Side-chain swaps in a minibinder against a HEPN domain protein

The target, a MAE-28990/MAE-18760-like HEPN domain-containing protein from Enterobacterales: MAQNDTSLIVPPPSSPRREDELYLSDPDAYIFKVKTWHQSNFDSVAKALDEARKQLSNVIAKTEDTTLELTFTRLYSMLMGIWIESRIHVLLYENGAFTEPERAIVYNNNSLEDKWKAALTIAVKKSVQLPLHMDLTEDNCDFSIYNIYIKISDWISEYFSKTITYRNKIAHGQWIHPFTSTRDDWQSSTYFKISADITEDFLIRYENLLSINERKKLLSAICTAINNLAVQRRRDYKAQEFNEHYRIISSHIRNLRDLDYRDYKNNARASFLAQQNRN

The starting 69-residue minibinder: MKEFDPELFAASMIEYANLLHFHSILKDNDSEDGEELRPKLYKGFEKFFRRFRRDFLGDESDDVDLDFL

The site is mostly helical. The target offers a largely nonpolar patch (Phe143, Ile148, Tyr246), a polar stretch (Gln240, Asn243, Glu244, Arg247), and Trp155 with the positively charged Lys151 and Arg257. The binder meets it with helices 1 and 2.

All structures and binding changes here come from computer prediction, and none is measured. Swaps always refer to the binder, and each mutant is built on and compared with the reference, the best design so far.

Problem: What is the net effect on binding of p.Ile25Thr + p.Asp33Glu?

Solution: A predicted loss, so the starting design remains the reference. There, Ile25 in helix 1 rests against target Asn243, Tyr246 and Arg247, while Asp33 in helix 2 touches Trp155 and forms salt bridges with Lys151 and Arg257. The mutant cannot be placed reliably on the target, and neither swap can be blamed individually.

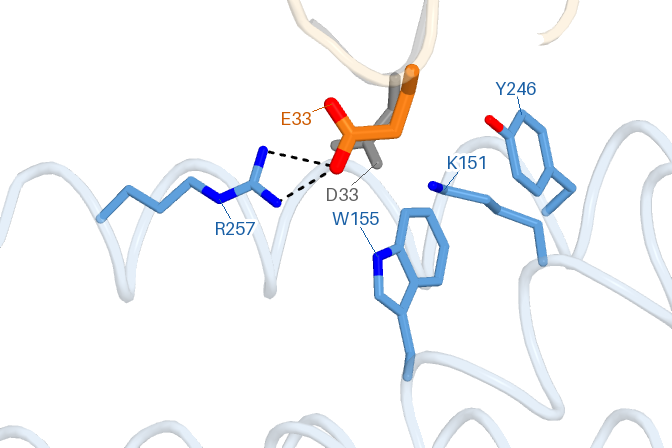
The p.Asp33Glu swap with target Lys151, Trp155, Tyr246 and Arg257, showing the old side chain in gray, the new one in orange and target residues in blue. The close-ups each come from a single predicted structure, whose polar contacts are dashed; the discussion ignores those that don't recur across predictions.

Problem: Quick check on p.Ile25Thr + p.Gly44Ala: gain, loss, or wash?

Solution: A predicted gain, and both swaps enter the reference. Thr25 keeps isoleucine's contact with target Tyr246 and Arg247 and adds a hydrogen bond to Asn243. In helix 2, Gly44 only grazes target Phe143, whereas Ala44 sets a methyl group against it. Alanine also favors a helix more than glycine does. Elsewhere, binder Asn18 trades its backbone hydrogen bond with Asn243 for a bond to Asp142, and binder Leu37 shifts from Tyr246 to Asn147. Either swap, or both, could account for the gain.

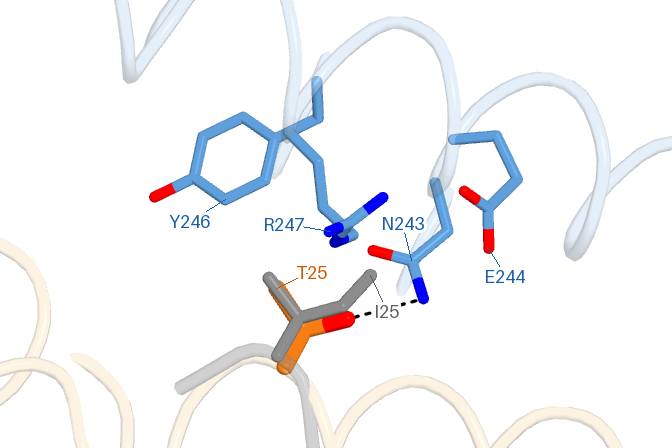
The p.Ile25Thr swap with target Asn243, Glu244, Tyr246 and Arg247.

Problem: Assume p.Ala17Ser is introduced. Is binding predicted to drop?

Solution: No, it is predicted to rise sharply, and the swap is kept. Ala17 in helix 1 hardly reaches target Gln240, but serine's hydroxyl hydrogen-bonds to it. Binder Ser24 and Thr25 also gain hydrogen bonds to target Arg247, suggesting that one small polar addition seats the helix better along the polar stretch.

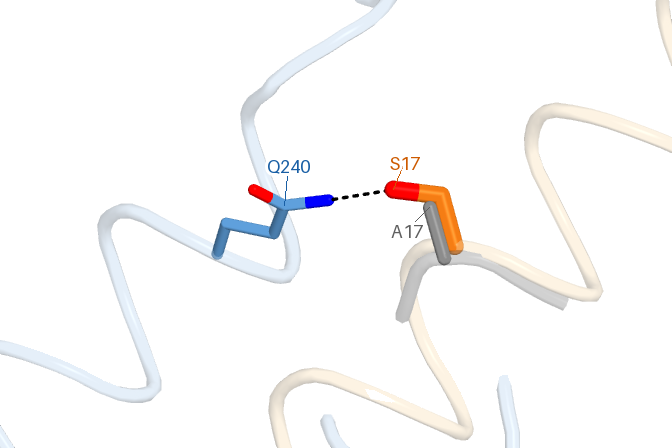
The p.Ala17Ser swap with target Gln240.

Problem: Identify the impact of p.Ser24Gly + p.Asp33Glu on binding strength.

Solution: Predicted strength increases, and both swaps carry forward. Gly24 in helix 1 gives up serine's hydrogen bond to target Arg247. Asp33, by now paired only with target Lys151, becomes a longer glutamate that lies against Lys151 and Trp155 and forms a salt bridge with Arg257. The extra reach may help, though it is not tested alone. Thr25 and Glu33 are now both in the reference despite losing together earlier, so their effect appears to depend on the surrounding sequence.

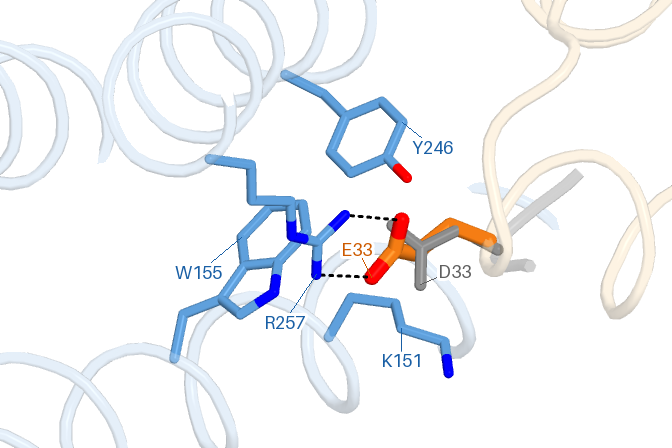
The p.Asp33Glu swap with target Lys151, Trp155, Tyr246 and Arg257.

Problem: What is the net effect on binding of p.Lys40Gln?

Solution: A large predicted loss, and the reference stands. Lys40 in helix 2 lies against target Phe143, and with glutamine no dependable binding position emerges. Lysine's long hydrocarbon stem may cover the ring better than a shorter amide side chain does, and its charge may matter too.

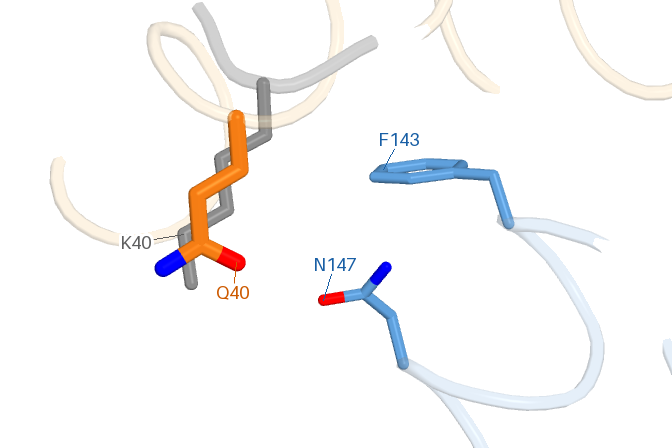
The p.Lys40Gln swap with target Phe143 and Asn147.

Problem: Quick check on p.Phe22Tyr + p.Glu33Leu: gain, loss, or wash?

Solution: A heavy predicted loss, so neither is kept. Phe22 in helix 1 nestles among target Phe143, Ser144, Ile148 and Tyr246, where an added hydroxyl may lack room or a partner. Leu33 cannot replace glutamate's salt bridge with target Arg257. The mutant's placement is uncertain, and either swap could be responsible.

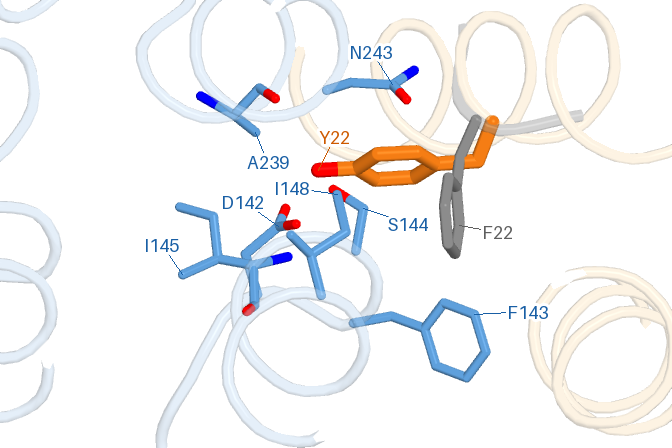
The p.Phe22Tyr swap, overlaid on the earlier design's pose, with target Phe143, Ser144, Ile148 and nearby residues.

Problem: Assume p.Glu33Leu + p.Glu36Tyr is introduced. Is binding predicted to drop?

Solution: Yes, it is predicted to drop steeply, and the reference holds. These helix 2 glutamates pair with target Arg257 and Lys151, respectively. With both replaced, the complex is no longer modelled convincingly. Uncharged side chains probably suit this positive patch poorly, although the cost of each swap is unknown.

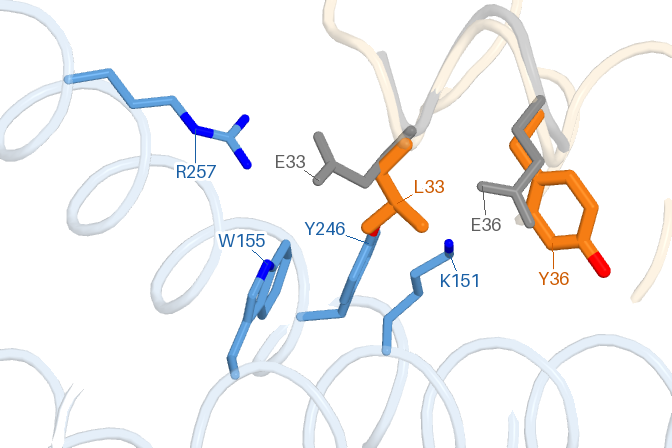
The p.Glu33Leu + p.Glu36Tyr mutant, overlaid on the earlier design's pose, with target Lys151, Trp155, Tyr246 and Arg257.

Problem: Identify the impact of p.His21Arg on binding strength.

Solution: Predicted strength decreases greatly, and histidine stays. His21 in helix 1 fits against target Gln240 and Asn243 and hydrogen-bonds to Glu244. Arg21 retains the Gln240 contact and a backbone hydrogen bond to Asn243, but loses the Asn243 packing and the Glu244 bond. Binder Ser17 and Asn18 also lose their bonds to Gln240, and Leu37 leaves target Lys151. The long side chain seems to unsettle a network that the compact ring supports.

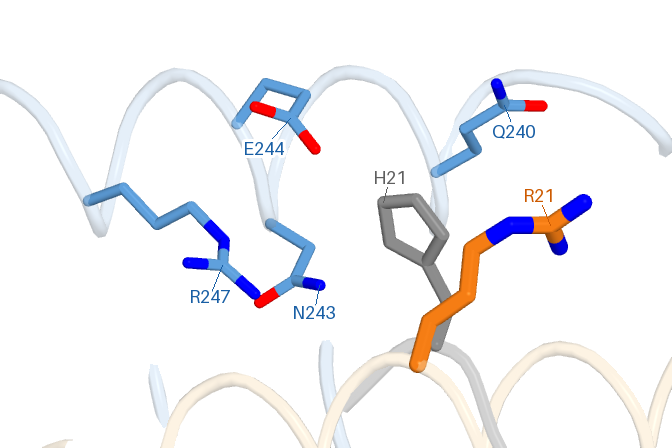
The p.His21Arg swap with target Gln240, Asn243, Glu244 and Arg247.

Problem: What is the net effect on binding of p.Leu19Tyr?

Solution: A large predicted loss, so the swap is dropped. Leu19 in helix 1 presses on target Phe143, and the mutant finds no trustworthy position. Aromatic rings can pair well, but tyrosine may be too bulky or polar for a spot crowded with other binder side chains.

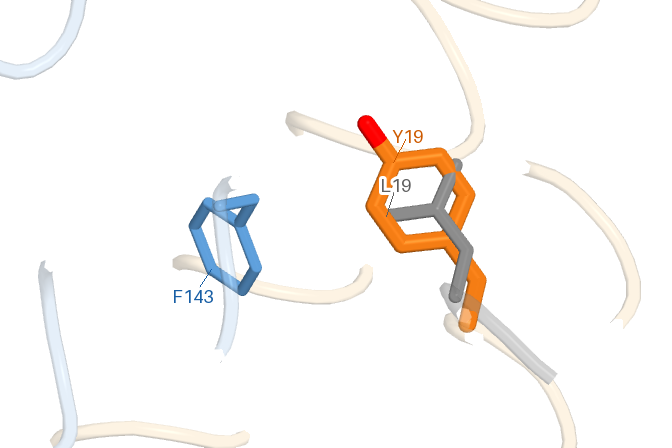
The p.Leu19Tyr swap with target Phe143.

Problem: Quick check on p.Asn29Asp: gain, loss, or wash?

Solution: A predicted gain, and this mutant becomes the reference. Position 29 lies in a binder loop, and neither residue touches the target consistently, so contacts do not explain the result. The added negative charge might steady the loop or complement the target's positive residues from a distance.

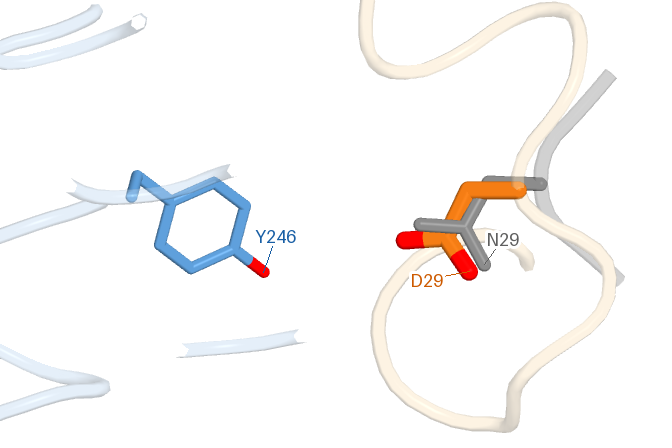
The p.Asn29Asp swap with target Tyr246.

Problem: Assume p.Phe22Asn is introduced. Is binding predicted to drop?

Solution: Yes, a severe drop is predicted, and phenylalanine stays. Its ring contacts target Phe143, Ser144 and Ile148, while the asparagine mutant has no reliable placement. A small polar amide probably leaves this largely nonpolar space unfilled.

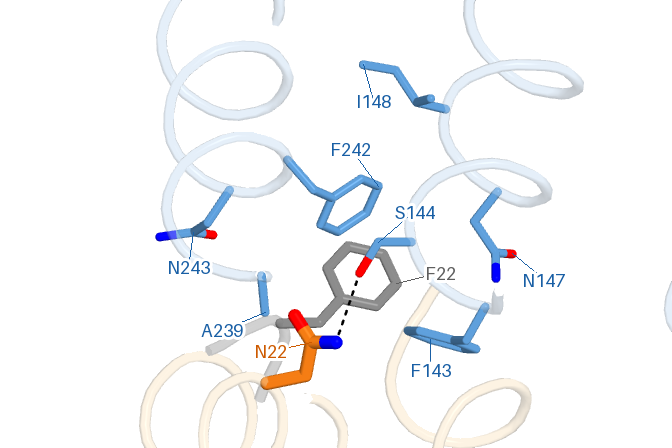
The p.Phe22Asn swap with target Phe143, Ser144, Ile148 and nearby residues.

Problem: Identify the impact of p.Thr25Ile + p.Ala44Gly on binding strength.

Solution: Predicted strength falls markedly, leaving the reference unchanged. Restoring these starting residues removes the hydroxyl that bonds to target Asn243 and Arg247 and the methyl that meets Phe143, and the modelled arrangement becomes unreliable. This agrees with the pair's earlier gain without separating their contributions.

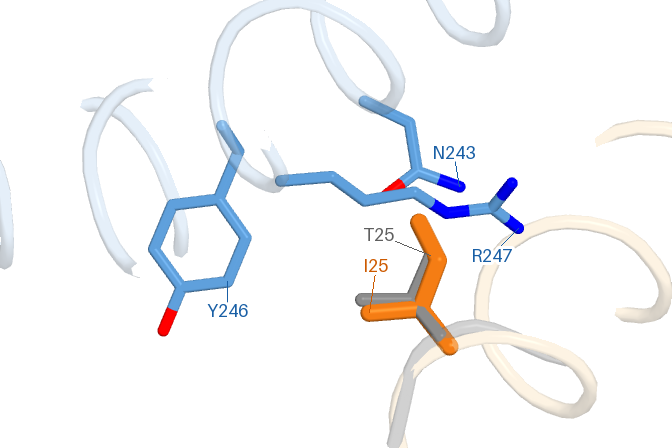
The p.Thr25Ile swap, overlaid on the earlier design's pose, with target Asn243, Tyr246 and Arg247.

Problem: What is the net effect on binding of p.Glu32Asp?

Solution: Essentially none is predicted, and the reference keeps glutamate. Glu32 in helix 2 only brushes target Arg257, and Asp32 makes no lasting contact. Shortening a peripheral side chain while keeping its charge apparently matters little.

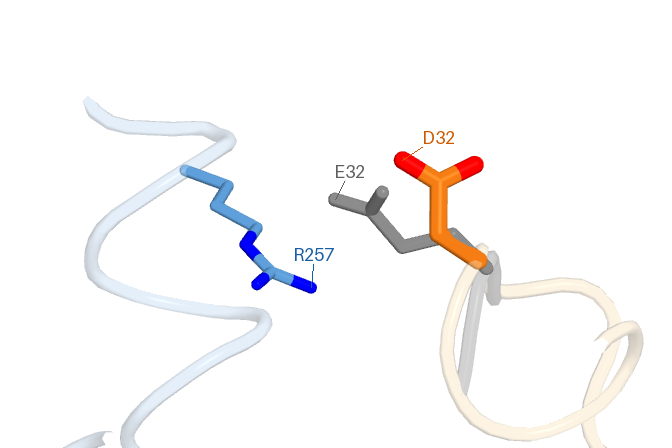
The p.Glu32Asp swap with target Arg257.

Problem: Quick check on p.Ser17Asn + p.Leu41Gln: gain, loss, or wash?

Solution: A large predicted loss, so neither is kept. Asn17 lacks serine's hydrogen bond to target Gln240, and binder Asn18 loses its bond to that residue too. Gln41 in helix 2 still touches target Phe143, but is more polar than leucine. Either change could be costly.

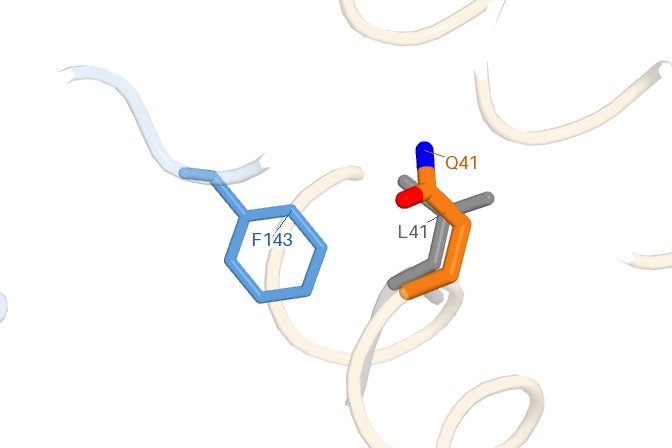
The p.Leu41Gln swap with target Phe143.

The best design overall carries p.Ala17Ser + p.Ser24Gly + p.Ile25Thr + p.Asn29Asp + p.Asp33Glu + p.Gly44Ala. Its interface is modelled with confidence, and it is predicted to bind far better than the starting design.

Its sequence: MKEFDPELFAASMIEYSNLLHFHGTLKDDDSEEGEELRPKLYKAFEKFFRRFRRDFLGDESDDVDLDFL

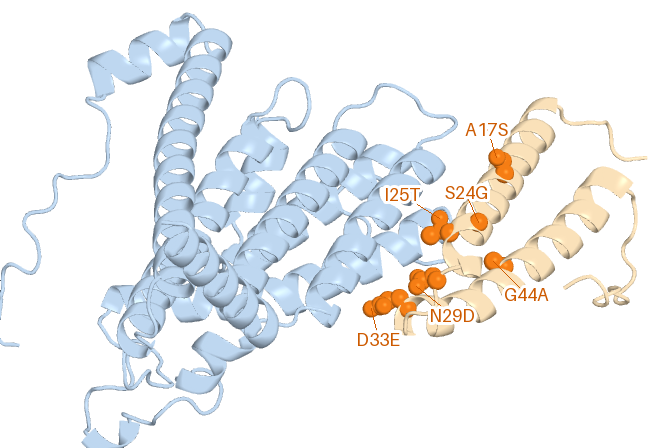
The whole final complex, with the target in pale blue, the binder in pale orange and side chains that differ from the start as orange spheres.

The predictions favor surrounding target Phe143 with hydrocarbon from binder Leu19, Phe22, Leu41, Ala44 and the stem of Lys40. Along target Gln240, Asn243 and Arg247, they favor compact hydrogen-bonding residues: Ser17, Asn18, His21 and Thr25. Facing target Lys151 and Arg257, they favor the acidic Glu33 and Glu36, and they prefer aspartate at loop position 29 for reasons that remain unclear. Support for positions 25, 33, 36, 41 and 44 comes from paired swaps, and Asn18 is never varied. The predictions argue most directly against tyrosine at 19, arginine at 21, asparagine at 22 and glutamine at 40, and also against removing both negative charges at 33 and 36.